Interviewer: The target is Caspase-3: MKLGWTFLCFSLVTVCTVSEEDHSRRSSFVCVFLSHGEEGVIFGTDGPVELRDLACFFRGDRCRSLTGKPKLFIIQACRGTEMDCGIETDSGTDEDMACQKIPVEADFLYAYSTAPGYYSWRNAKEGSWFIQSLCALLKQYAGKLELMHILTRVNRKVALEFESFSFDHTFHAKKQMPCIVSMLTKELYFYH

The starting minibinder is: RYHFGDRPILLLIIIPPRVPPEQAEAARAERLALIADALAAFLGDDNPEGDDEERVDRALADYRLVEANDYFTRYEDDDGNTVVIAIPPDPQ

The predicted pose of the binder on its target:
């Protein structure tokens, strides 16, 4: 609805605009979605807009200049209000075929800062646990490790090296587990 | 493997929190820190010195502002690499 569009979040307009550009000379698309203290959705006057609705602008049939190219969504956002209390201690494959078509949902990766339903932590001084970890691991391993291996190390770093501290016991000693959702069809190496 | 070449497009979408007016300055500072961290992660500038405004300026040092409107700012370097930053206005 055209009239409702003026009350939607600026992100919808920006995402639509970018999706309509000619990306023929671009090798990939990276969208970093940063939300503070809320669900990982856009808040408009019509209610929240899910990230999946924003990602659909880049489907293989809707953004043809990015078809077959990796579309990465890095999502630093809460996915609910649950907090992971942690536990003191610890531990899976497939195949495919070449064809003339690819699925419209192919070549997407969603790197979520936290598991579904869970809060995403930030340190007031050092920032987002997830983003700072991603920054450190990209610095160390971009060009050396495949992206899923880098993101697995980010998972490990966030899971093992961070824990909240608070005088309010409801916020104290909490953990965070990032979540990798991959629909990529090839290996990806950053070249630095 | 994918051809992850020298020309990704980077889009930053920042959703400000809904906060009371007395917390607005702190919320703005946190938003800027997130921008600085995201740019460092994806543009490769990891120098931690200076405040977050200086970190953003360094990360974009080789970029030129080529478009600004009510929805986003767009930066491009001499090689055609593109960064788009979208920050919706504070909710009222």
């Amino acid at each position: 609805m055209k009239l409702g569009w003026t009350f939607l979040c600026f992100s919808l307009v920006t995402v639509c605009t970018v999706s309509e550009e000619d990306h023929s000379r671009r090798s990939s698309f990276v969208c970093v979605f940063l939300s503070h203290g809320e669900e990982g959705v856009i808040f408009g006057t019509d209610g929240p807009v899910e990230l999946r609705d924003l990602a659909c602008f880049f489907r293989g049939d809707r953004c043809r200049s990015l078809t077959g190219k990796p579309k990465l969504f890095i999502i630093q956002a809460c996915r609910g209000t649950e907090m992971d209390c942690g536990i003191e201690t610890d531990s899976g494959t497939d195949e495919d075929m070449a064809c003339q078509k690819i699925p419209v949902e192919a070549d997407f990766l969603y790197a979520y800062s936290t598991a579904p339903g869970y809060y995403s932590w930030r340190n007031a001084k050092e920032g987002s646990w997830f983003i700072q970890s991603l920054c450190a691991l990209l610095k160390q391993y971009a060009g050396k490790l495949e992206l899923m291996h880098i993101l697995t190390r980010v998972n490990r770093k966030v899971a093992l090296e961070f824990e909240s501290f608070s005088f309010d016991h409801t916020f104290h000693a909490k953990k965070q587990m990032p979540c990798i959702v991959s629909m990529l069809t090839k290996e990806l190496y950053f070249y630095h | 493997r994918y051809h992850f070449g020298d020309r990704p497009i980077l889009l930053l979408i920042i959703i400000p929190p809904r906060v009371p007016p007395e917390q607005a300055e702190a919320a703005r500072a946190e938003r800027l820190a997130l921008i600085a961290d995201a740019l460092a992660a994806f543009l490769g500038d990891d120098n931690p010195e200076g405040d977050d405004e200086e970190r953003v300026d360094r990360a974009l040092a080789d970029y030129r502002l080529v478009e600004a409107n009510d929805y986003f700012t767009r930066y491009e370097d001499d090689d055609g690499n593109t960064v788009v930053i979208a920050i919706p206005p504070d909710p009222q």

Designer: Every structure here is predicted, and every outcome is inferred from those predictions, with nothing measured.

Interviewer: The first step pairs L11R, in the binder's first strand, with D46E in a loop. How does it fare?

Designer: It ranks far lower, so the start remains the reference. Binder L11 sits among target V15, V18, F29 and C31. Arginine reaches toward target E21 for a salt bridge, but comes near the like charge of R26 and loses the backbone hydrogen bond to V32. E46, meanwhile, only grazes target K139. A charge in a hydrophobic site is the likelier cause, though the edits are not separated.

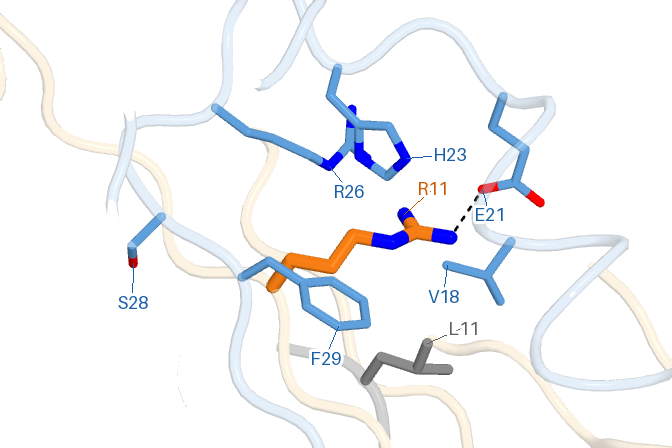
L11R near target V18, E21, R26 and F29, with the old binder laid onto the new pose, the old side chain gray, the new one orange and target residues blue. Each close-up shows one of several predicted models, with close polar atoms joined by dashes; only those that persist from model to model count as bonds in the text.

Interviewer: What about E30L, in the first helix?

Designer: The ranking is about the same, and the edit is not kept. Leucine rests against target R122, which glutamate hardly reached, while binder D46 loses target K139. The added contact brings no evident benefit.

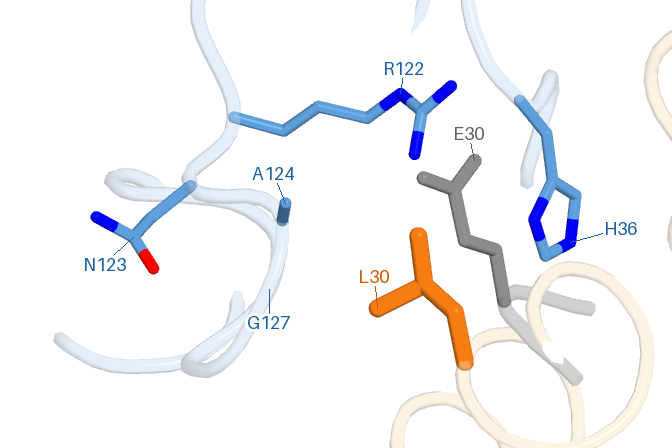
E30L beside target H36, R122 and A124.

Interviewer: And P88S with P89D, in the binder's tail?

Designer: The modelled interaction is essentially unchanged, so the reference stays. Both prolines lie against target F10. Serine keeps that contact, while aspartate leaves it and just brushes target T45. Neither proline ring seems essential.

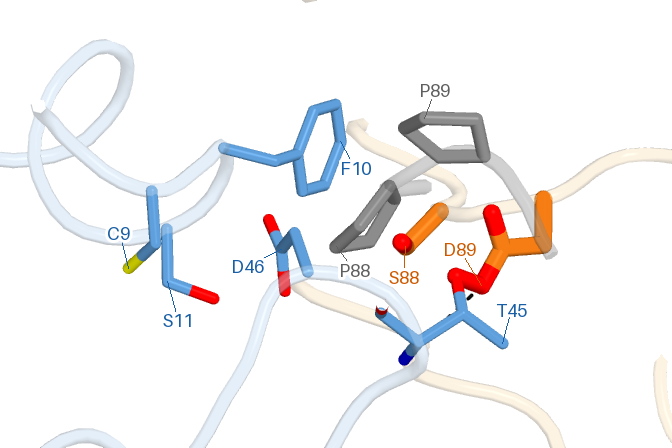
P88S and P89D with target F10, S11 and T45.

Interviewer: What does V84S do in the fourth strand?

Designer: It ranks higher and becomes the reference. Valine only skimmed target T14, and serine has no consistent partner, so local contacts do not explain the gain. Elsewhere, binder F42 picks up target F190 and the backbone of binder G44 bonds to target Y191, so the effect may be indirect.

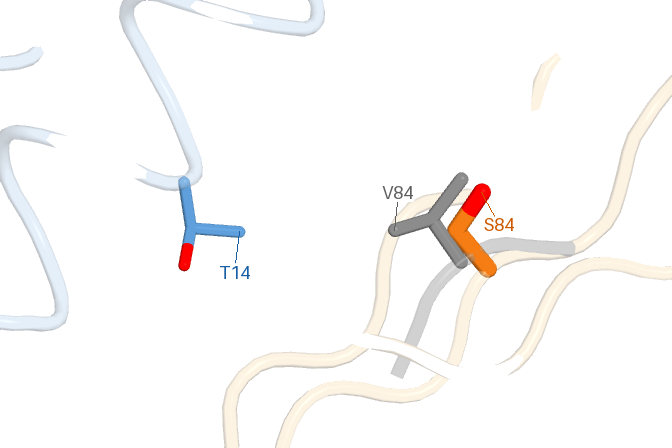
V84S next to target T14.

Interviewer: Next come I13M in the first strand and G44A in a loop.

Designer: The modelled interaction gets weaker, and both are dropped. Binder I13 touches target F33 and makes backbone bonds with V32 and L34. Methionine keeps these and adds target F10, S11 and V15, but A44 loses glycine's bond to target Y191. The cost could lie in giving up a branched residue that suits a strand, or in losing glycine's flexibility.

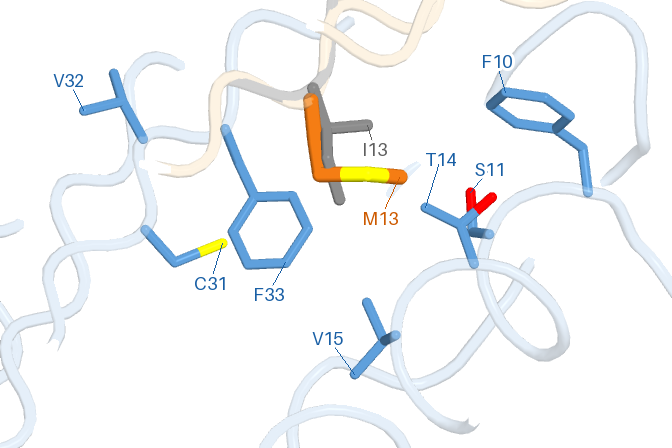
I13M among target F10, S11, V15 and F33.

Interviewer: How do L10D and I13Y fare together in that strand?

Designer: They rank lower, leaving the reference in place. L10 lay against target V30, whereas aspartate forms a salt bridge with target R26 and touches F29. Binder I9 loses those same partners and its backbone bond to target S28, which suggests disturbed strand pairing. Tyrosine adds contacts with target F10, S11 and T14, including hydrogen bonding to S11, yet either edit could be responsible for the drop.

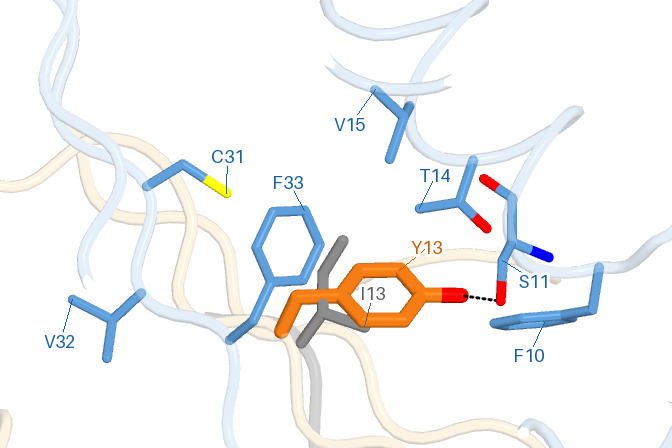
I13Y among target F10, S11, T14 and F33.

Interviewer: What about L10Y alone?

Designer: It ranks level with the reference and is not carried forward. Tyrosine covers target V30 as leucine did. Binder R7 gains backbone bonding to target S27, while binder P8 leaves V30. The position appears to tolerate a larger uncharged side chain.

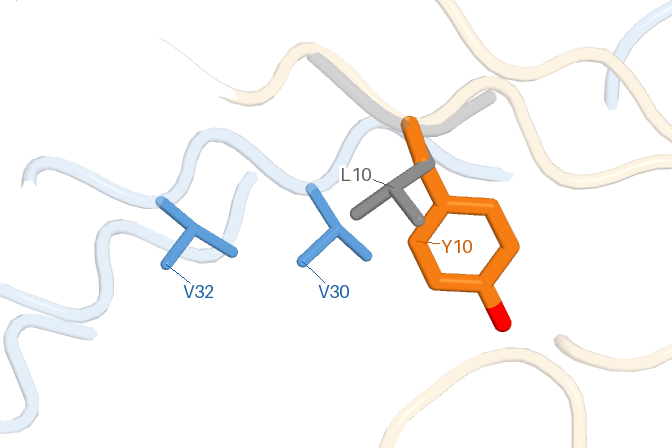
L10Y beside target V30 and V32.

Interviewer: And L10R?

Designer: That weakens the modelled interaction, so leucine stays. Arginine trades side-chain packing on target V30 for V18, H23, R26 and F29, forming a salt bridge with E21 close to the positive R26. Its backbone now bonds to target S28 and V30, the usual partners of binder position 9. Taken with the aspartate variant, this suggests that a charge here pulls the strand out of register.

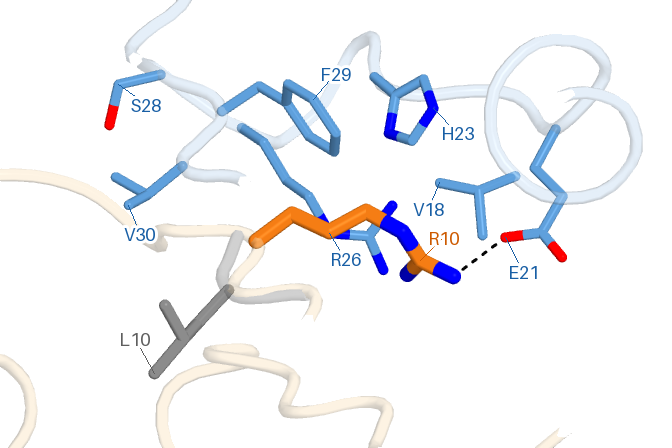
L10R with target V18, E21, R26, F29 and V30.

Interviewer: What happens with F4V in the opening loop and I9S in the first strand?

Designer: The pair ranks higher and joins V84S in the reference. F4 contacted target S28, L188 and F190; the smaller valine keeps L188 and meets S27 and P70, while binder G5 gains a backbone bond to S27. Serine gives up target H23 and F29 but retains R26 and the backbone pairing with S28 and V30. The loop may settle more comfortably, but neither edit can be credited alone.

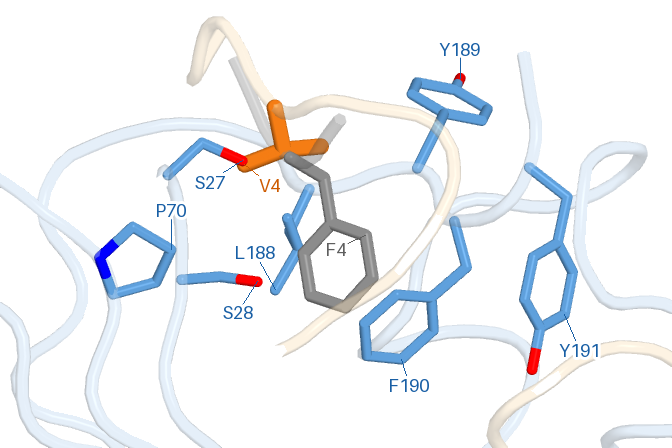
F4V near target S27, P70, L188 and F190.

Interviewer: Then S9A, with L43S in the first helix?

Designer: There is no appreciable change in rank, and neither is kept. Alanine regains target F29 with the same backbone pairing, while S43 loses leucine's backbone bond to target Y191. The serine hydroxyl at position 9 seems dispensable.

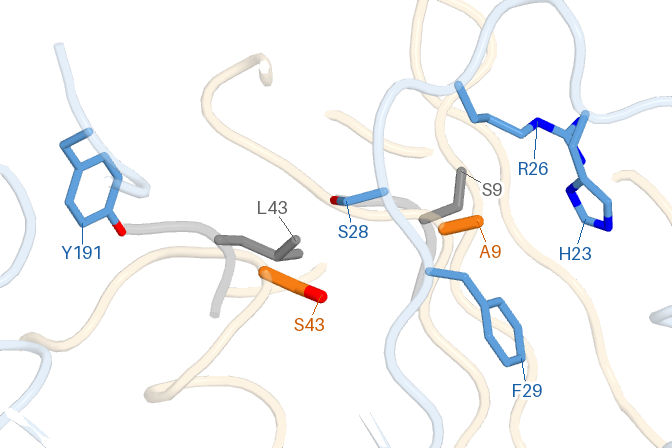
S9A and L43S with target R26, S28, F29 and Y191.

Interviewer: How does Y2Q, in the opening loop, compare?

Designer: It ranks lower, so tyrosine is retained. Y2 nestles among target P70, D107, L184, K186 and L188, hydrogen bonds to D107 and T185, and pairs its backbone with E187. Glutamine makes only glancing contact with target E187 and Y189. The site probably needs both a broad ring for packing and a polar tip held in place, which flexible glutamine cannot supply.

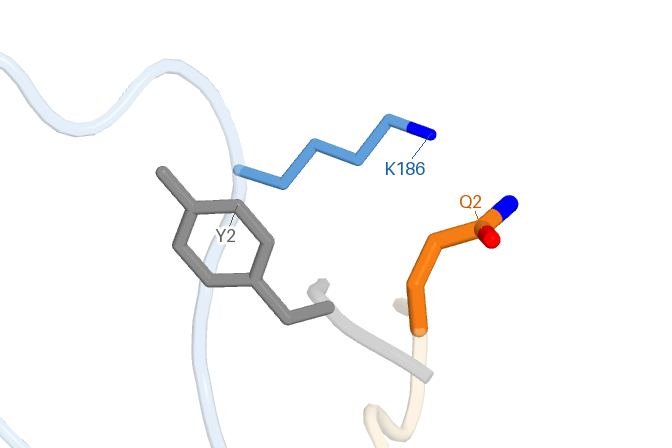
Y2Q near target K186, with the old binder laid onto the new pose.

Interviewer: What about the loop edits R1M and P17Q?

Designer: The modelled interaction stays about as strong, and the reference holds. Methionine lies against target E187 and Y189 as arginine did, and glutamine keeps proline's contact with target H36. The pose shifts, with binder S9 losing its backbone pairing while binder V4 and D6 reach target F190 and Y191. Those changes may offset each other.

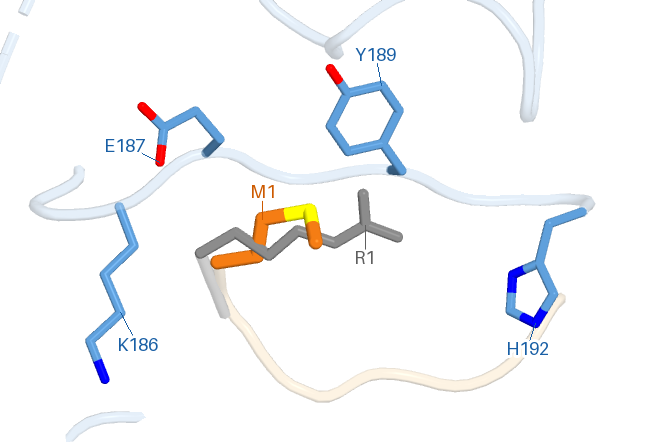
R1M beside target K186, E187, Y189 and H192.

Interviewer: Back in the first strand, what does S9D do?

Designer: It leaves the ranking about where it was, so serine stays. Aspartate keeps the backbone pairing, touches target F29 and forms a salt bridge with target R26. However, binder E76 loses its own bridge to R26, so one acidic partner apparently just replaces another.

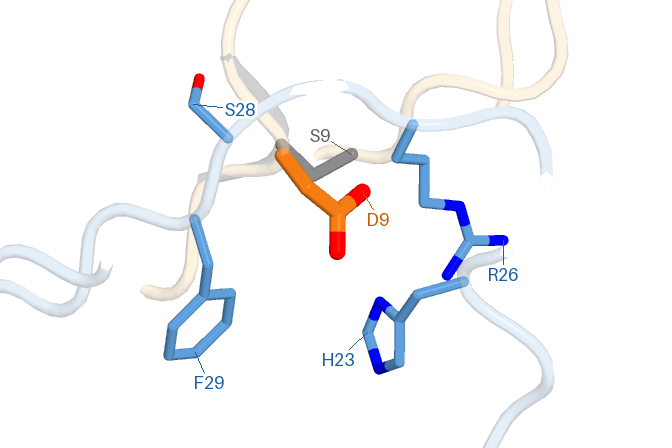
S9D with target H23, R26, S28 and F29.

Interviewer: And I15L in that strand, with E30F in the first helix?

Designer: This variant also ranks alongside the reference and is set aside. I15 pairs its backbone with target L34 and touches S35 and G44, whereas leucine scarcely reaches L34. Phenylalanine replaces the salt bridge that E30 now makes to target R122 with packing. The pose shifts and binder S9 rearranges its hydrogen bonds. The contacts do not make clear why the losses cost so little.

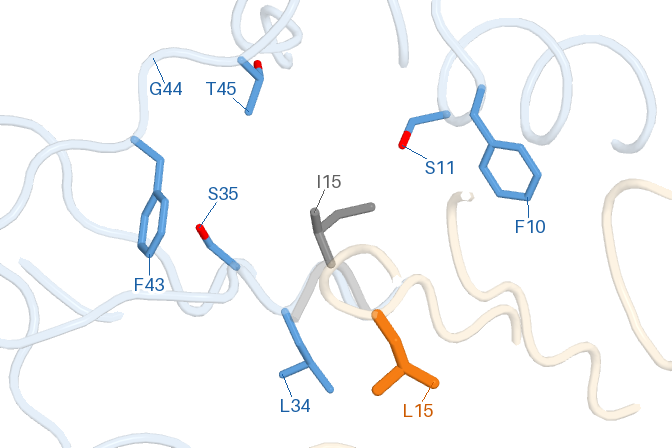
I15L near target L34, S35 and G44.

Interviewer: What comes of P17E, in the loop after the first strand, with A38L in the first helix?

Designer: The modelled interaction gets stronger, and both edits are kept. Glutamate preserves the contact with target H36 and adds a salt bridge to R122. Alanine hardly reached target C135, whereas leucine fits against V32, I131 and C135, although binder F42 loses V32. Binder L34 also gains target I131. Better hydrophobic filling and charge pairing are both plausible causes, and this step does not separate them.

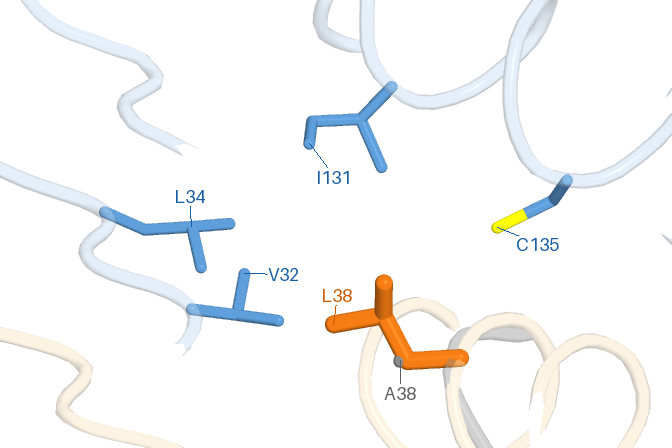
A38L among target V32, L34, I131 and C135.

Interviewer: Which design is best overall?

Designer: The one carrying F4V, I9S, P17E, A38L and V84S. It ranks far higher than the start, and its interface is predicted with confidence.

Its sequence is: RYHVGDRPSLLLIIIPERVPPEQAEAARAERLALIADLLAAFLGDDNPEGDDEERVDRALADYRLVEANDYFTRYEDDDGNTVSIAIPPDPQ

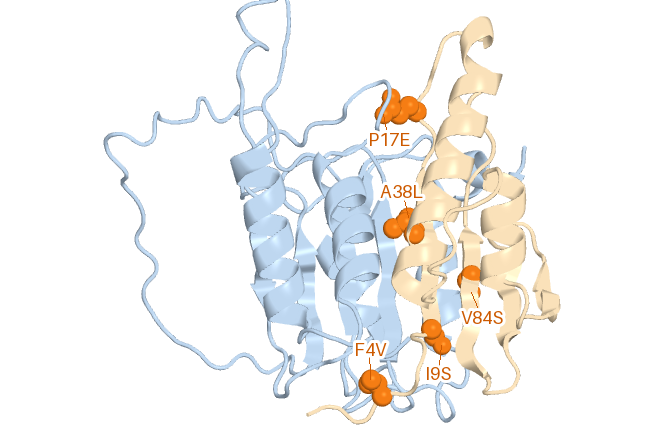
The whole final complex, with the target pale blue, the binder pale orange and side chains that differ from the start as orange spheres.

Interviewer: So what does this target want from a binder?

Designer: The predictions favor a binder strand, positions 9 to 15, whose backbone pairs with target S28 to L34. Along it they favor leucine at 11, leucine or tyrosine at 10, and probably isoleucine at 13, though the evidence at 11 and 13 comes from paired edits. Position 9 accepts serine, alanine or aspartate.

Outside the strand, they favor tyrosine at 2, packed and hydrogen bonded around target D107 and T185, and serine over valine at 84. Valine at 4 is favored together with serine at 9. So is leucine at 38, against target V32, I131 and C135, together with glutamate at 17 near target R122. Binder positions 1, 30, 88 and 89 appear tolerant.

The predictions argue against charges at 10 or 11, even when they form salt bridges, and against removing the ring at 2. They also suggest caution with longer or bulkier side chains at 13, where variants that touch more of the target still rank lower.